Side-chain replacements in a nanobody against a Bradyrhizobium DUF3833 family protein

The surface this nanobody covered on its target, a DUF3833 family protein from Bradyrhizobium, was made mostly of beta strands, with aromatic and aliphatic side chains lying among charged and polar ones. All structures and outcomes described here were computed from models of the interface, and none was measured.

Target sequence: MDADTDTVVLTETYTFDDGHSDTLRWTIHKLGDGQYTGHENRLDGEATGEQAGCAFHWTYTRDTPQGDGKSFKLNFDDWFYAIDDRACIVRGSAGRAGIPFATAHVTYRRV

Starting nanobody sequence: EVQLVESGGGLVQPGRSLTLSCAASGFTFSSSDMGWYRQAPGKQRELVAAINGGRADYADSVKGRFTISRDNAKNSIYLQMNSLRPEDTALYYCARMRMIRIQHLRIVWGQGTQVTVSS

Predicted complex (target, then binder):
Amino acid sequence: MDADTDTVVLTETYTFDDGHSDTLRWTIHKLGDGQYTGHENRLDGEATGEQAGCAFHWTYTRDTPQGDGKSFKLNFDDWFYAIDDRACIVRGSAGRAGIPFATAHVTYRRV
Amino acid sequence: EVQLVESGGGLVQPGRSLTLSCAASGFTFSSSDMGWYRQAPGKQRELVAAINGGRADYADSVKGRFTISRDNAKNSIYLQMNSLRPEDTALYYCARMRMIRIQHLRIVWGQGTQVTVSS
């Protein structure tokens, strides 16, 4: 059933101000019809995604590290919008229990 | 350093009102996302209300009864709690929430103030 060509692995490492690091390793599986699932080490359940045209919507619940050895489960809702072949805009939001309370906007460009 | 100091908790009868206050210091207050959480014994800490910019959002269980507000001149947020019920009994925490990048958010907590609703 599963074909390895439908799987993408993405790794991101982030270093906090106190020198602590967090590594996000996404394994993303393409299901067809613009549907995706994903997993990383700290998820509660699976991430799900939908791609349509230039937009990709990625939702998940992550047990988010707080830098003191503790963590807190947060809901994330990320929107990626392709600008062209090498650039996208990302709007990420974080919340809990259906309440969004923080947002970040980022532009990525491949060089 | 970031400090959040809650006050205003206490013992009240069902149906009564209570106002919680949170004094903040050590960060740029006016641009910060803040909220109130609560934790009942044996339960997970849950979000009650959040305020970011001028927008306020509430958990379904408190919507219509609780109001969060911000006073930038006093570096404070408040939680007005009306029509209190026994299930509102919890330790209430002030929180500063900062999204440091996509997929990463940090929360700084106050010490908490106890609210007990009992006849």

Numbering runs sequentially along each chain, without an antibody scheme. Target residues are labelled as such, and all others belong to the binder. At the start, the CDR3 loop supplied most of the contacts, from Met97 to Ile107, while CDR2 and nearby framework residues met target Phe72, Ile99 and Phe101. Each variant was built on the best design so far and compared with it.

Met99Thr/Leu105Val appeared to impair predicted binding. Met99 had stretched across target Phe76, Gly92 to Ala94 and Ala102 to Ala104, and Leu105 had rested against target Leu74 and Phe101. The variant could not be placed reliably on the target. Shorter, beta-branched side chains may have lacked the reach, though neither replacement was tested alone.

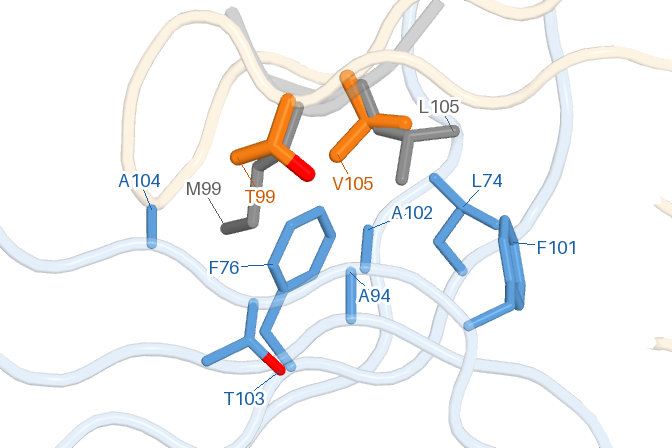
Met99Thr/Leu105Val, with old side chains in gray, new ones in orange and target residues, including Leu74, Phe76 and Phe101, in blue. Throughout, dashed lines are the polar contacts of just the one model drawn; the description keeps to bonds found in a majority of the models.

Ile107Val was expected to lower affinity. Ile107 had touched target Phe72 and hydrogen bonded through its backbone to target Gln66. The valine variant gave no dependable binding geometry, so it is only an inference that the missing methyl group mattered for packing.

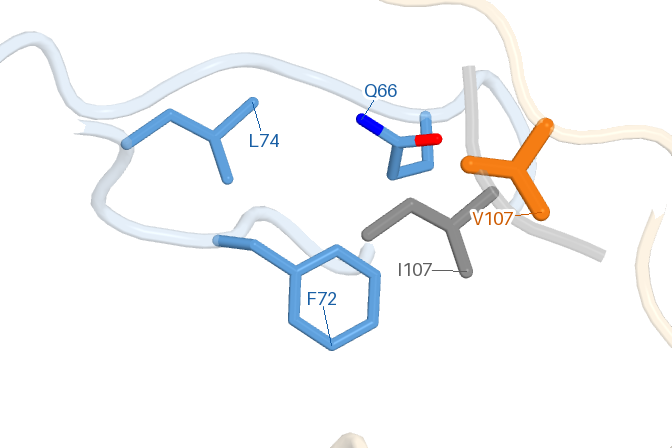
Ile107Val beside target Gln66, Phe72 and Leu74.

Asp57Asn/Gln103Gly improved modelled engagement and was carried forward. In CDR2, Asp57 had touched target Ile99, whereas Asn57 lay against target Pro100 and hydrogen bonded to its backbone. Gly103 gave up glutamine's packing with target Leu24, Trp26 and Tyr60 but kept the backbone bond to target Arg62. Some other contacts disappeared, including a bond from Asn52 to the backbone of target Phe101. The new amide donor, a freer CDR3 backbone or both may have outweighed these losses.

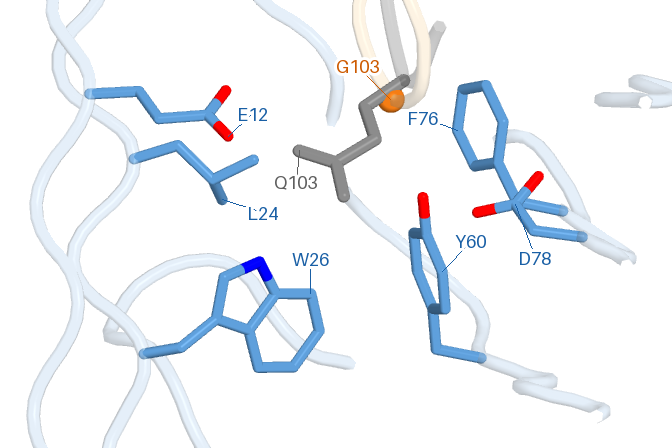
Gln103Gly with target Leu24, Trp26 and Tyr60.

Once Met97Ile was in the sequence, predicted affinity was lower. Isoleucine still touched target Phe101, as methionine had, but Leu105 lost its contact with that ring. Branching close to the backbone may have disturbed the packing around it.

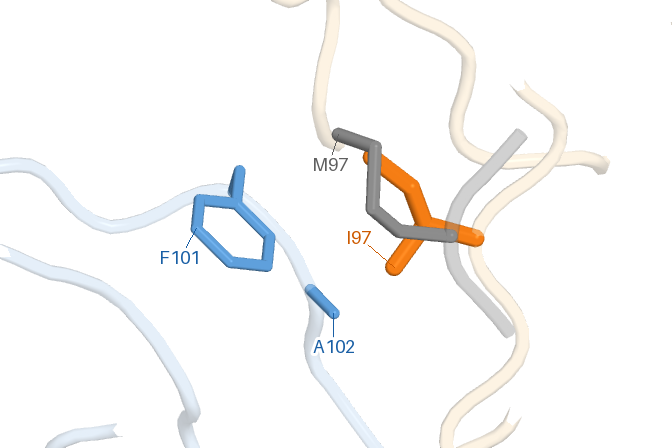
Met97Ile next to target Phe101 and Ala102.

Following Asn57Leu/Ile102Leu, the complex was computed to be less stable. Leu57 lay against target Ile99 and Pro100, but its side chain could not make asparagine's hydrogen bond. In CDR3, Leu102 kept target Val90 and traded target Asp78 and Val106 for Phe80. Either the lost bond or the shifted packing could have been responsible.

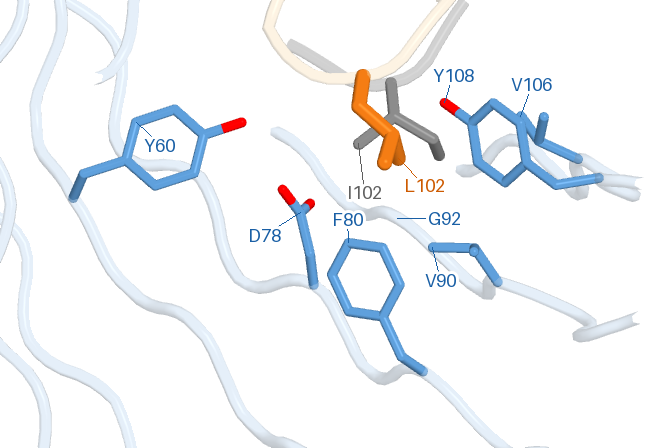
Ile102Leu among target Asp78, Phe80, Val90 and Val106.

With Asn52Lys/Arg101Ile, the nanobody was predicted to bind worse. Asn52 in CDR2 had contacted target Phe101 and Ala102, while lysine reached only target Thr103. Ile101 stayed against target Tyr14 but lost arginine's salt bridge to target Glu12. The two effects could not be separated.

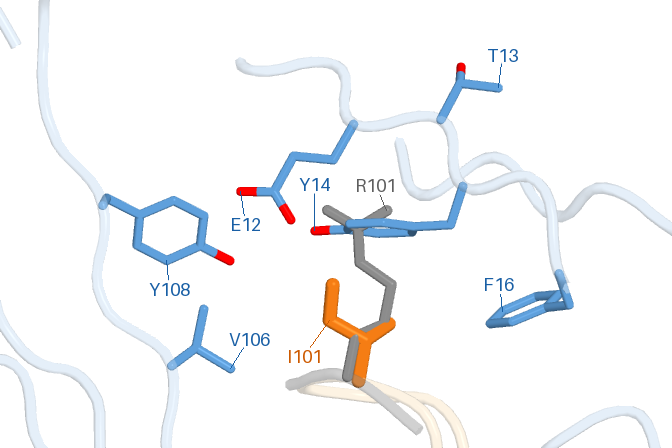
Arg101Ile near target Glu12 and Tyr14.

Arg101Ala/Leu105Phe appeared to weaken binding in the models. Alanine likewise kept target Tyr14 and lost the salt bridge. Phe105 retained leucine's contacts and added target Ala94 and Ala102, so broader contact there was not enough to make this pair an improvement.

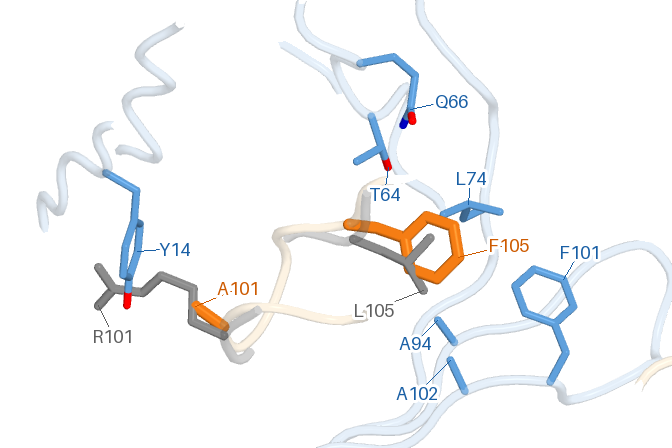
Arg101Ala/Leu105Phe with target Tyr14, Leu74, Ala94 and Phe101.

Ile102Pro was expected to raise affinity, and it joined the best design so far. Proline stayed against target Asp78 and Val90 and let go of target Val106, while Met99 regained target Ala102. The contacts changed little, so the benefit may have come from the proline ring holding CDR3 in a suitable bend.

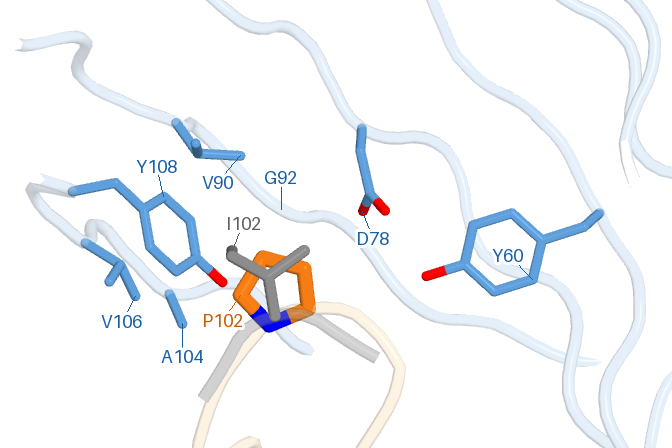
Ile102Pro facing target Asp78, Val90 and Val106.

Asn52Ile reduced modelled engagement. By now Asn52 was hydrogen bonding to target Thr103 as well as touching target Phe101 and Ala102. Isoleucine sat against target Pro100 and Phe101 without that bond, and Asp33 in CDR1 lost contact with target Phe101. This suggested that a small polar side chain suited the spot better than a hydrophobic one.

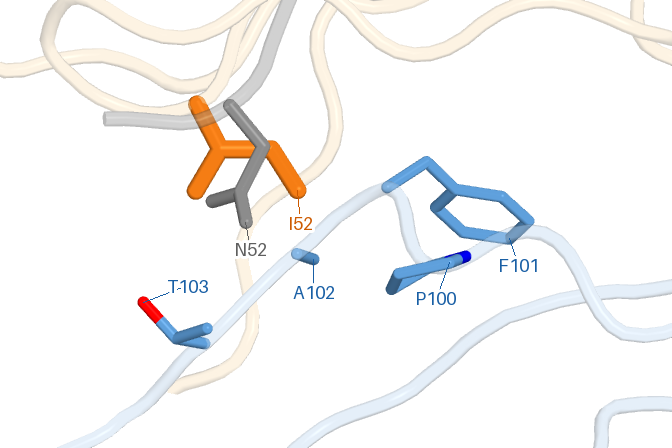
Asn52Ile alongside target Pro100, Phe101, Ala102 and Thr103.

Once Arg106Val was introduced, computed affinity fell. Arginine had lain against target Phe16 and Gln66, whereas valine found no lasting partner. Arg101 also switched its salt bridge from target Glu12 to Asp22, coming close to the like-charged target Arg62, and Pro102 and His104 lost some packing. The replacement seemed to unsettle the wider loop.

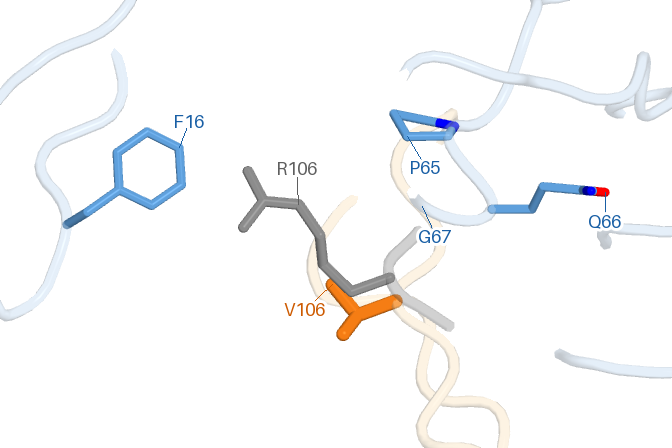
Arg106Val near target Phe16, Gln66 and Gly67.

Following Met97Gln/Arg101Gly, the complex was predicted to be more stable, and both replacements were kept. Gln97 preserved the packing against target Phe101 and added a hydrogen bond to its backbone, while Met99 picked up target Ala94. Gly101 gave up target Glu12 and Tyr14 and only grazed target Ala104 and Val106. The salt bridge was therefore dispensable in this setting, though the gain could have come from glutamine's bond, glycine's flexibility or both.

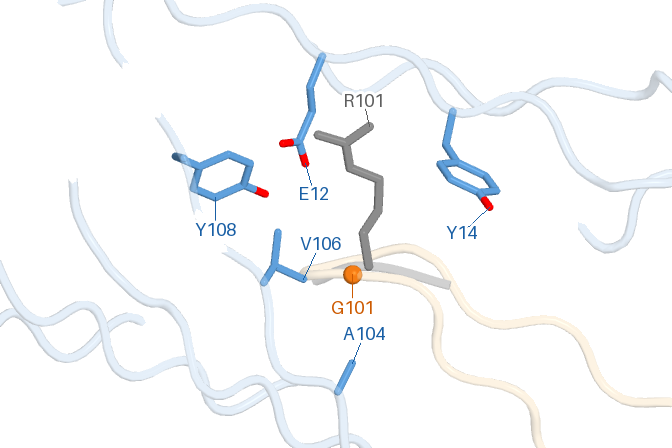
Arg101Gly with target Glu12, Tyr14, Ala104 and Val106.

With Pro102His, the nanobody was predicted to bind far worse. Proline had nestled against target Asp78, Val90 and Tyr108. Histidine lost target Tyr108 but reached target Phe80 and hydrogen bonded to target Glu12. Elsewhere, Ile100 left target Tyr14, and framework Arg45 lost its backbone bond to target Arg96. The new contacts probably could not make up for fitting in a larger ring and releasing proline's constraint.

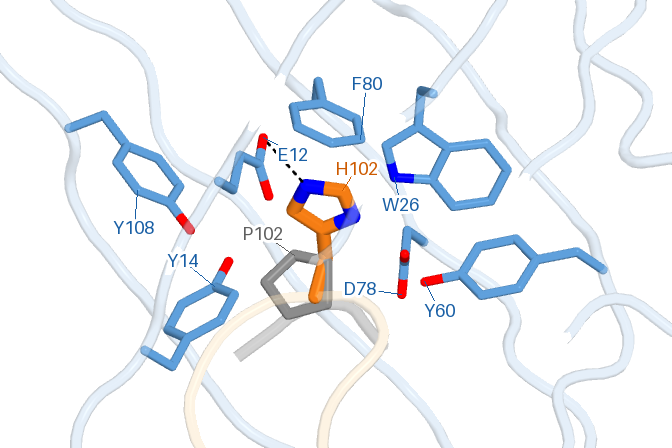
Pro102His among target Glu12, Asp78, Phe80 and Tyr108.

Leu105Tyr appeared to impair predicted binding severely. Tyrosine kept leucine's contacts with target Gln66, Leu74, Phe76 and Phe101 and, like phenylalanine earlier, added target Ala94 and Ala102. However, Asn52 lost target Ala102 and Thr103, and the bond from Arg45 to target Arg96 disappeared. A bulky ring in this hydrophobic patch may have pushed other parts of the binder out of position.

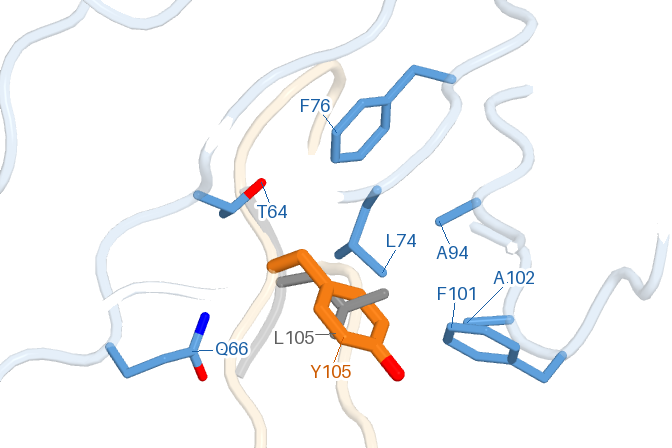
Leu105Tyr against target Leu74, Phe76, Ala94 and Phe101.

Arg106Asn was expected to leave affinity about the same, and arginine stayed. Arg106 had been forming a salt bridge with target Asp18 and a hydrogen bond to the backbone of target Gln66. Asparagine kept the contact with target Phe16, touched target His20 and bonded to the backbone of target Gly67. One set of polar contacts apparently stood in for another, which valine's side chain could not have offered.

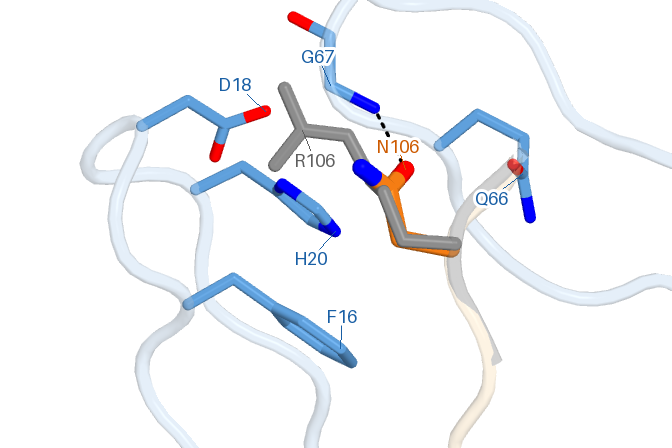
Arg106Asn with target Phe16, Asp18, His20, Gln66 and Gly67.

Arg98Ser/Gly101Arg reduced computed engagement. Arg101 recovered the salt bridge to target Glu12, but serine lost the one Arg98 had made with target Asp17 and held no consistent contact. Ile100 also slipped off target Phe16. The cost could have come from either replacement.

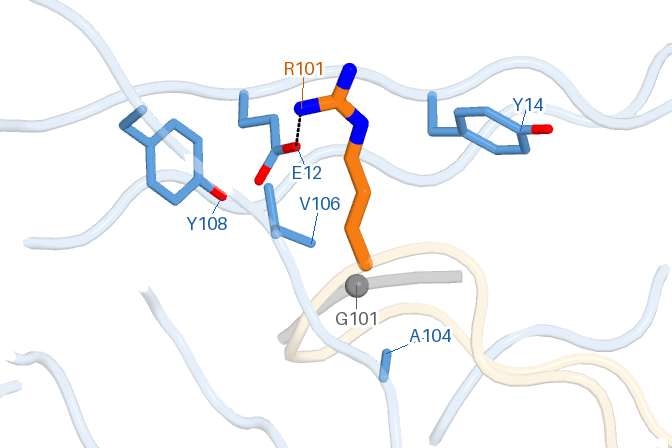
Gly101Arg near target Glu12, Tyr14 and Val106.

Once Asn52Ile/Gln97Glu was in place, predicted affinity was much lower. Ile52 again lost the bond to target Thr103. Glu97 still touched target Phe101 but no longer bonded to its backbone, consistent with a carboxylate lacking the amide's donor hydrogens. Asn57 lost its packing with target Pro100, and framework Gln44 took over from Arg45 in bonding to target Arg96. Asn52Ile alone had cost less, which hinted that glutamate added to the damage, although that was on an earlier design.

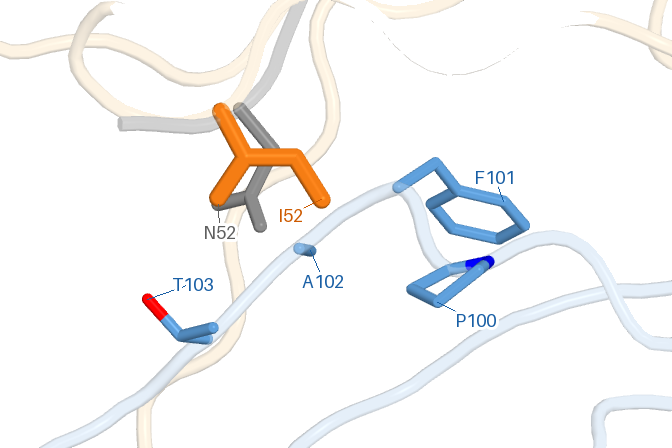
Asn52Ile beside target Pro100, Phe101 and Thr103.

Following Met99Val/Arg106Gln, the modelled complex was far less stable. Valine kept target Gly92, Ala102 and Ala104 but fell short of target Phe76, Ser93, Ala94 and Thr103. Gln106 held only target Phe16, without the polar bonds of arginine or asparagine. Ile107 gained packing with target Gln66, while Pro102 lost target Asp78. Both replaced positions gave up contacts, so neither could be blamed alone.

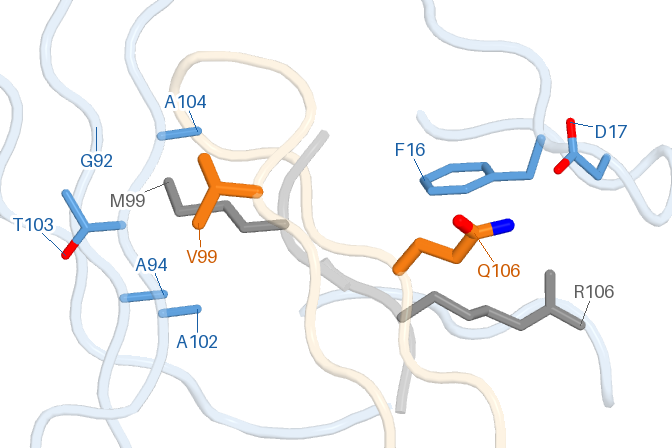
Met99Val/Arg106Gln with target Phe16, Gly92, Ala102 and Ala104.

The best design overall carried Asp57Asn/Met97Gln/Arg101Gly/Ile102Pro/Gln103Gly. It was predicted to bind far better than the starting nanobody, with moderate confidence in the modelled interface.

Final nanobody sequence: EVQLVESGGGLVQPGRSLTLSCAASGFTFSSSDMGWYRQAPGKQRELVAAINGGRANYADSVKGRFTISRDNAKNSIYLQMNSLRPEDTALYYCARQRMIGPGHLRIVWGQGTQVTVSS

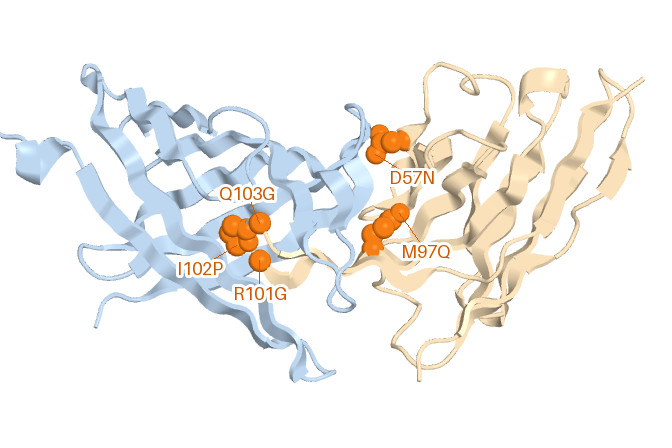
The whole final complex, with the target in pale blue, the binder in pale orange and side chains that differ from the start as orange spheres.

Against this target, the predictions favored nonaromatic hydrophobic side chains with enough reach at the core of the interface. Met99 spanned target Phe76 and the small strand residues near it, Leu105 met target Leu74, Phe76 and Phe101, and Ile107 joined framework Tyr37 and Trp109 around target Phe72. Variants that shortened these CDR3 residues or put an aromatic ring at binder position 105 fared worse, though only Ile107Val and Leu105Tyr were tested alone.

Along target Pro100 to Thr103, the models favored neutral, hydrogen-bonding amides at binder positions 52, 57 and 97 over the hydrophobic or charged alternatives tried, often as part of a pair. Binder position 106 did best with a polar side chain that bonded to the target loop at Gln66 or Gly67, as arginine and asparagine did, and the favored design kept Arg98 paired with target Asp17. At binder positions 101 to 103, the predictions preferred a compact glycine-proline-glycine stretch, with the proline's benefit shown on its own. They argued against adding bulk simply to gain contacts, particularly at binder positions 102 and 105.